# Reading the interface between a minibinder and a toxin

The toxin surface covered by this 73-residue minibinder combines helices bearing aromatic and aliphatic side chains, a short stretch of strand, and loops carrying several charges.

Target sequence: MSSFYLTNAAKSDLKEIGNYTQREWGRAQRDQYLTMLDGYFHDLASNPLIGRDCSEVRAGYRKLSAGSHLIFYRPVKEGVIEIVRILHARMDTDRHL

Starting binder: DEAVERAMEPYIKLFRKLARDYKRMKESGNNRPGDTLEDLEEHREEAGKNFEGPAREELKERMLEAMKEELSQ

Co-folded model of the target and the binder:
Amino acid sequence: MSSFYLTNAAKSDLKEIGNYTQREWGRAQRDQYLTMLDGYFHDLASNPLIGRDCSEVRAGYRKLSAGSHLIFYRPVKEGVIEIVRILHARMDTDRHL
Amino acid sequence: DEAVERAMEPYIKLFRKLARDYKRMKESGNNRPGDTLEDLEEHREEAGKNFEGPAREELKERMLEAMKEELSQ
Repeated sequence: MSSFYLTNAAKSDLKEIGNYTQREWGRAQRDQYLTMLDGYFHDLASNPLIGRDCSEVRAGYRKLSAGSHLIFYRPVKEGVIEIVRILHARMDTDRHL
Repeated sequence: DEAVERAMEPYIKLFRKLARDYKRMKESGNNRPGDTLEDLEEHREEAGKNFEGPAREELKERMLEAMKEELSQ
């Protein structure tokens, strides 16, 4: 049985995403967006190779683009992945415009 | 043949879900279409690397078709 868990940093990322999306879209849309992300966590746990390898950033890391965010994760042992960070995909690029 | 198609299913299913979510976010004004679409294209290219020869091209084509179907709705 595959499973996942979030680091403390990823839990904080998710909380911040929840606060932001509720402010911008309201509670219903926030709940829908967070449910979408949770679904992706399960998908990645079931098929860890579906995300892109990003070992050049950190050895063993993989990433998946989901909505407006990138989910960074790594396999930690057979059947278990760790969700490391959930970062806005365009935050750095849009900062200077 | 049939085993290859079965191996492709998780990639196509996930990609269709990503395309659907992209469209939903675009329609809500949350994404810039060009950059998010570029992420979808990169995902498609990377997924293809899990297959070789004709299977790689077939997966990439089926993912593209799935994306077009989702975005046209």

Every structure here is computed, and each effect on binding is a calculated judgment of the interface rather than a measurement.

## 1. What does D35->I do to the starting design?

Predicted binding is much stronger, and the variant becomes the running best. In the binder's loop, D35 forms a salt bridge with target R90. I35 instead lies against target S65, A66 and G67, with a backbone-to-backbone hydrogen bond to G67. A branched, nonpolar side chain probably helps seat the loop at the strand's end.

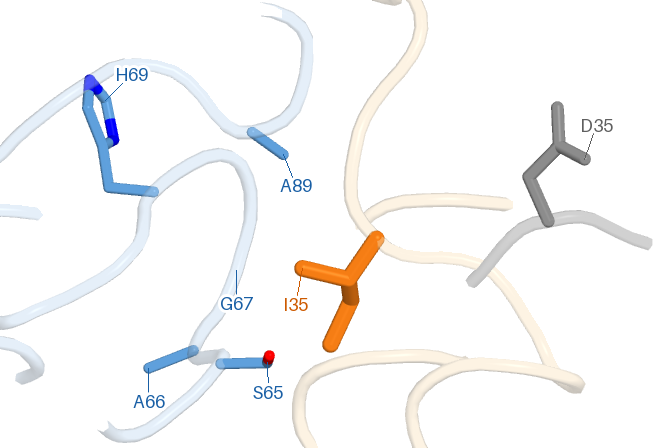
D35->I near target S65, A66 and G67, with the old binder overlaid on the new pose (old side chain gray, new orange, target residues blue). The close-ups each come from a single predicted structure, whose polar contacts are dashed; some don't hold up in repeat predictions, and the text doesn't count them.

## 2. How does Y11->R + D21->E fare?

The calculation disfavors this pair in helix 1. R11 hydrogen-bonds to the backbone of target L49 and I50 but gives up tyrosine's packing against L49. E21 loses aspartate's hydrogen bond to target Y40, and the binder shifts. Either mutation could be responsible.

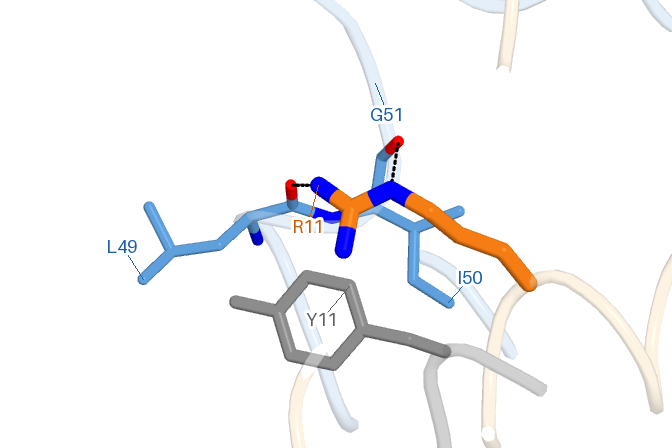
Y11->R beside target L49, I50 and G51.

## 3. What follows from N31->P?

Predicted affinity increases, and the mutation is kept. Loop residue N31 has no steady partner, whereas P31 rests against target W25 and Y33. The backbones of binder R32 and G34 also gain hydrogen bonds to target S68. Proline plausibly stiffens the loop while offering the aromatic rings a nonpolar face.

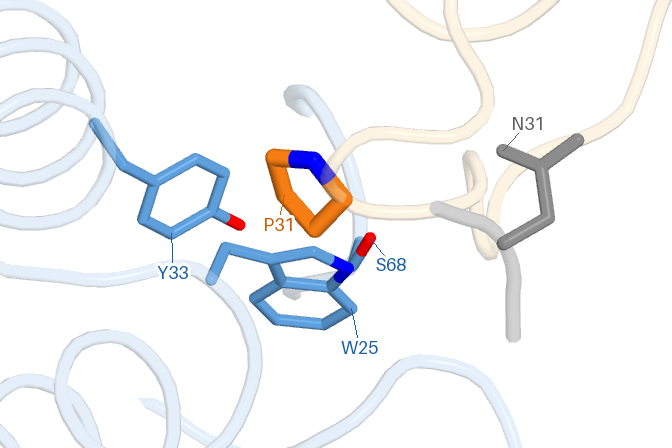
N31->P with target W25, Y33 and S68, the old binder overlaid on the new pose.

## 4. What is the effect of G34->A?

Predicted binding is far weaker. The backbone of loop residue G34 hydrogen-bonds to target G67 and S68; A34 meets target W25 and Q29 instead, in a shifted pose. The loop may need a conformation or close approach that only glycine readily allows.

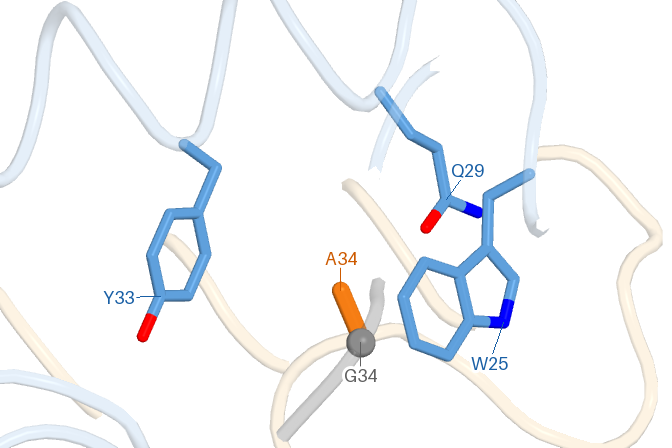
G34->A with target W25, Q29 and Y33, the old binder overlaid on the new pose.

## 5. How does E46->F compare with the running best?

It is strongly disfavored by the calculation. On helix 2, both side chains lie against target R52, so the ring finds no new partner. Binder P31 also loses target Y33, and binder R32 its bond to target S68. Removing a negative charge beside arginine may contribute, but the contacts do not fully explain the loss.

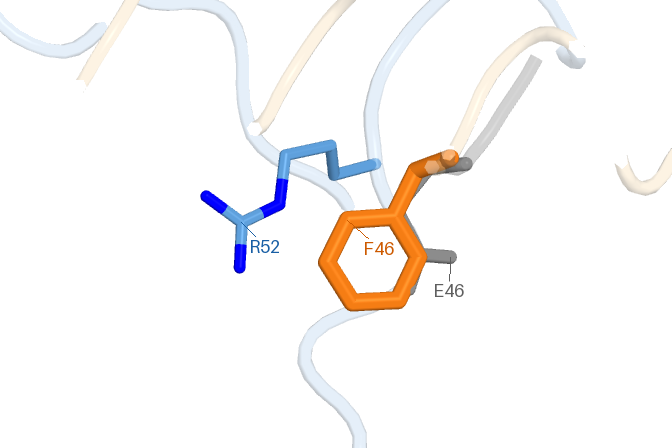
E46->F next to target R52.

## 6. What happens with D21->E alone?

Predicted affinity decreases sharply. Binder D21 touches target M36 and hydrogen-bonds to target Y40, while E21 holds neither and the binder moves. Since the charge is unchanged, the extra methylene group probably misplaces the carboxylate.

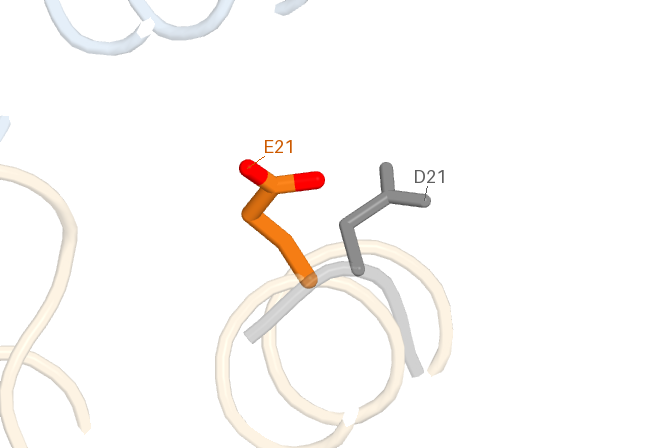
D21->E, with the old binder overlaid on the new pose and no target residue close enough to draw.

## 7. What comes of M25->F + R32->E?

Predicted binding is greatly reduced. On helix 1, F25 keeps methionine's contacts with target Y33 and G67 and adds W25 and M36. In the loop, E32 trades a backbone bond to target S68 for hydrogen bonds to target Y20 and H88. Binder G34 also loses S68. Disturbing the loop may outweigh the new contacts, though neither mutation can be singled out.

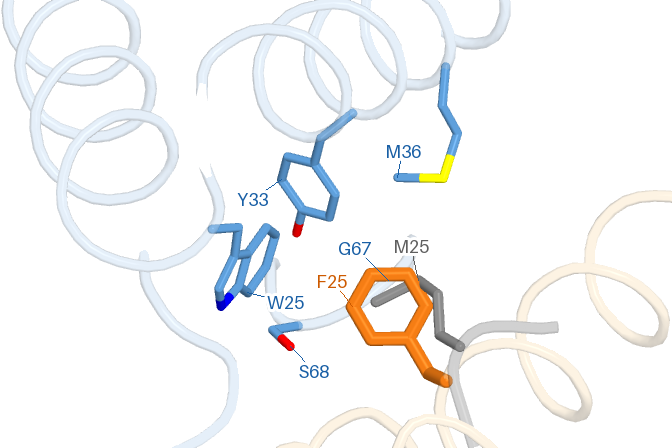
M25->F among target W25, Y33, M36 and G67.

## 8. What does N30->E + E46->W change?

Predicted binding is improved, and both mutations join the running best. Loop residue E30 loses asparagine's hydrogen bond to target W25 but touches both W25 and Q29. W46 extends beyond target R52 to I50 and G51, although binder E42 loses its salt bridge to R52. Tryptophan's larger ring may cover surface that phenylalanine misses, but the gain belongs to the pair.

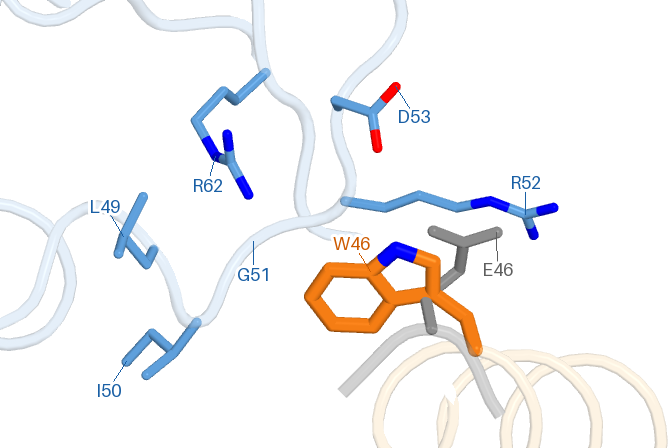
E46->W near target I50, G51 and R52.

## 9. How does the design respond to L18->P?

The calculation heavily disfavors it. Binder L18 nestles against target Y40, L64 and A66; with proline, the binder cannot be placed reliably. Proline lacks a backbone NH and likely disrupts helix 1 while also removing leucine's packing.

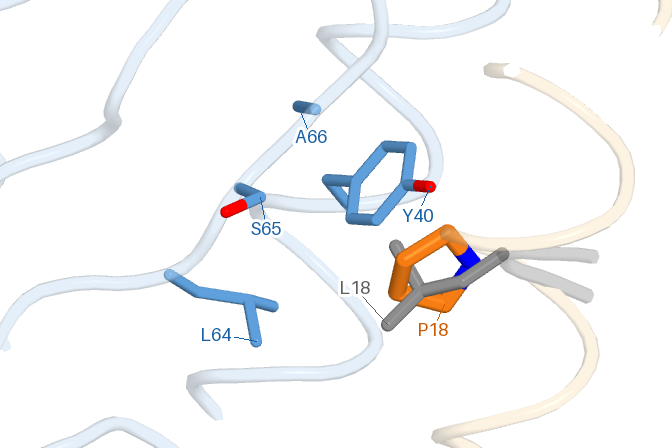
L18->P with target Y40, L64, S65 and A66.

## 10. Where does R24->V leave the design?

Predicted binding is weaker. R24, on helix 1, lies against target Q32 and hydrogen-bonds to it, whereas V24 makes no lasting contact. Valine's side chain cannot form that bond and is probably too short to reach.

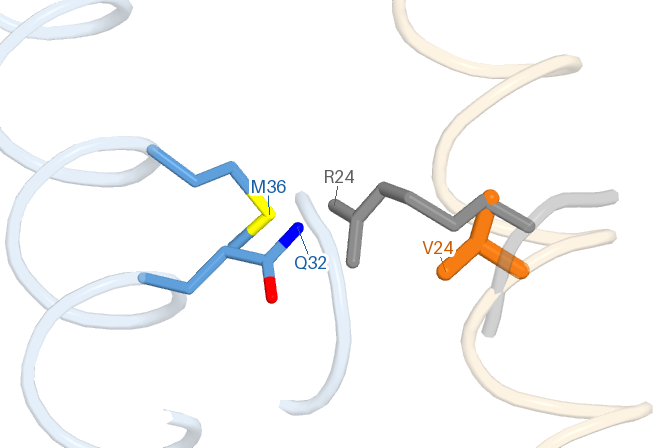
R24->V near target Q32 and M36.

## 11. What results from D39->G?

Predicted affinity drops steeply. In the running best, D39 on helix 2 forms a salt bridge with target R90, which glycine cannot replace. Losing that pairing is a likely cause, and glycine may also loosen the helix.

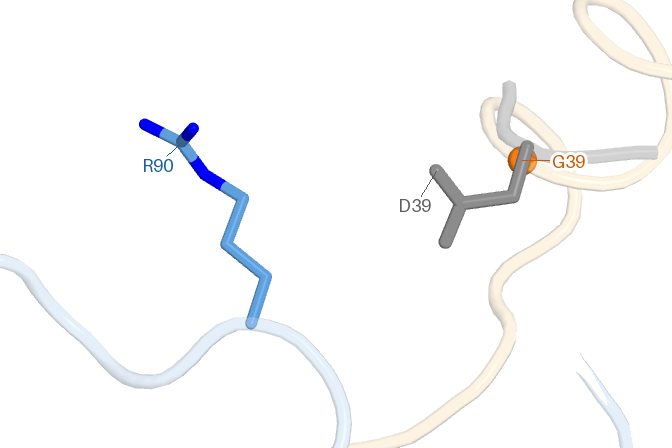
D39->G beside target R90.

## 12. How does M25->G turn out?

Predicted binding is much reduced. Binder M25 sits against target Y33, M36 and G67, and G25 keeps none of these contacts. Removing the side chain presumably leaves a nonpolar patch uncovered.

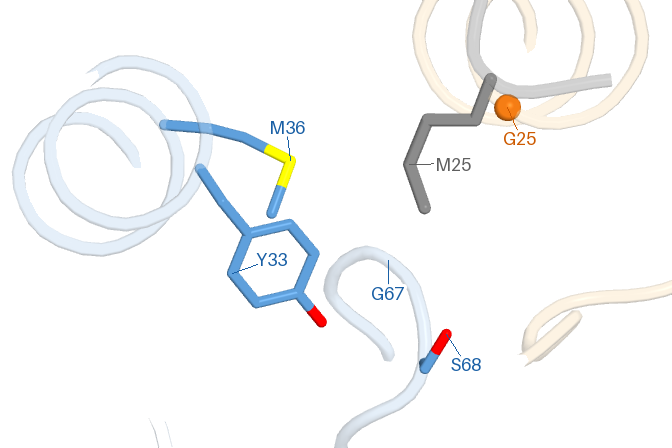
M25->G with target Y33, M36, G67 and S68.

## 13. What does K17->F do?

This mutation is strongly disfavored by the calculation. On helix 1, K17 forms a salt bridge with target D43, lies along target Y40 and hydrogen-bonds to it through the backbone. The variant has no dependable pose to inspect, but lysine's nonpolar stem and charged tip seem to suit this site in a way phenylalanine does not.

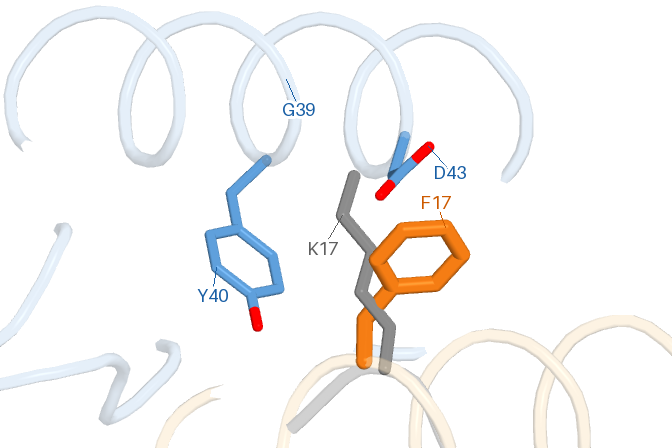
K17->F near target G39, Y40 and D43, the variant overlaid on the earlier pose.

## 14. What is the outcome of L14->S?

Predicted affinity decreases greatly. L14, on helix 1, spans target Y40, I50 and L64, while S14 reaches only I50. Small, polar serine appears to fill this hydrophobic patch poorly, and new contacts between the binder's loop and target H88 do not compensate.

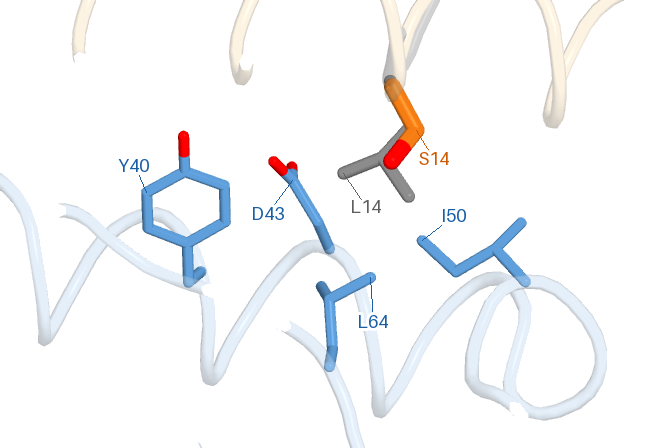
L14->S among target Y40, D43, I50 and L64.

## 15. How does M25->H + D39->E perform?

Predicted binding is far weaker. H25 loses methionine's packing against target Y33, M36 and G67, and E39 loses the salt bridge to target R90. Histidine may be too polar and glutamate too long, but their effects are not separated here.

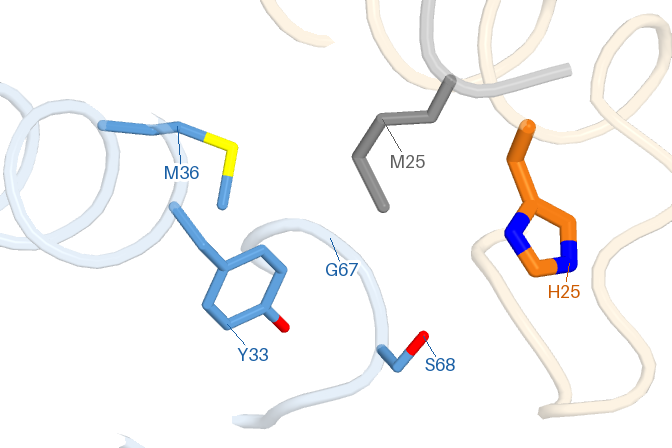
M25->H with target Y33, M36, G67 and S68.

## 16. What happens with D21->I + I35->L?

The calculation disfavors the pair by a wide margin and yields no trustworthy pose. Isoleucine cannot reproduce the hydrogen bond from binder D21 to target Y40, and leucine's different branching may fit target S65 and G67 less well than binder I35 does. Each mutation's share is unknown.

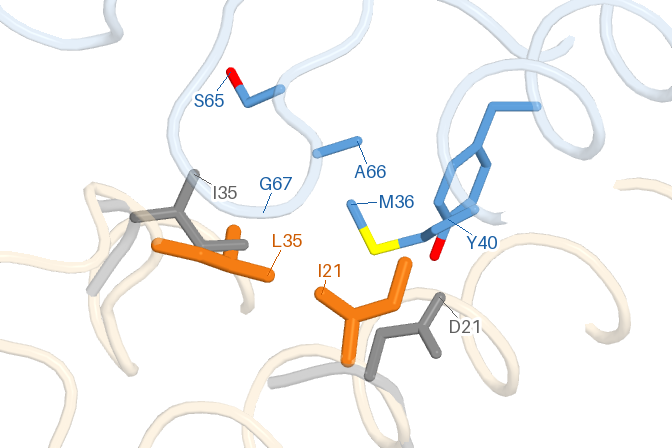
D21->I + I35->L near target M36, Y40, S65, A66 and G67, the variant overlaid on the earlier pose.

## What the predictions favor

The best design overall comes from trial 8 and carries N30->E + N31->P + D35->I + E46->W. Its predicted binding is far stronger than that of the start, and its interface is modelled with confidence.

Final sequence: DEAVERAMEPYIKLFRKLARDYKRMKESGEPRPGITLEDLEEHREWAGKNFEGPAREELKERMLEAMKEELSQ

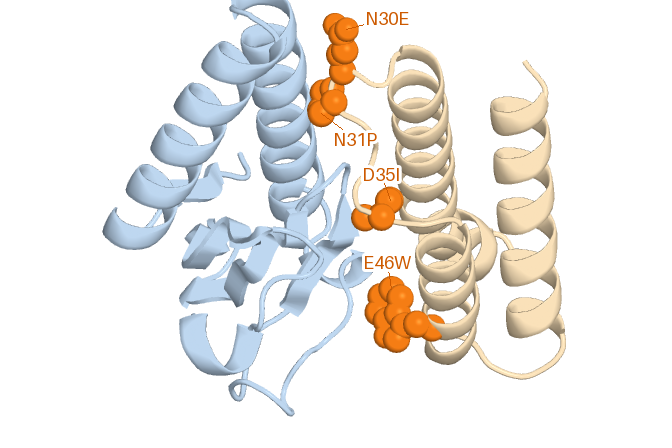
The final complex, with the target pale blue, the binder pale orange and side chains that differ from the start as orange spheres.

Along binder helix 1, the predictions favor leucines at 14 and 18 against target Y40 and L64, and methionine at 25 against target Y33 and M36. Polar pairings surround this packing: binder K17 with target D43, binder D21 with target Y40, and binder R24 with target Q32.

In the binder's loop, they favor proline at 31 against target W25 and Y33, with glycine at 34 and nonpolar isoleucine at 35 holding the backbone against target G67. On helix 2, they favor aspartate at 39 facing target R90 and tryptophan at 46 over target I50 to R52, the latter tested only alongside binder E30.

The calculations argue against shrinking the binder's side chains at 14, 24, 25 or 39, lengthening the aspartate at 21, adding even a methyl at 34, and placing proline at 18 or phenylalanine at 17 or 46.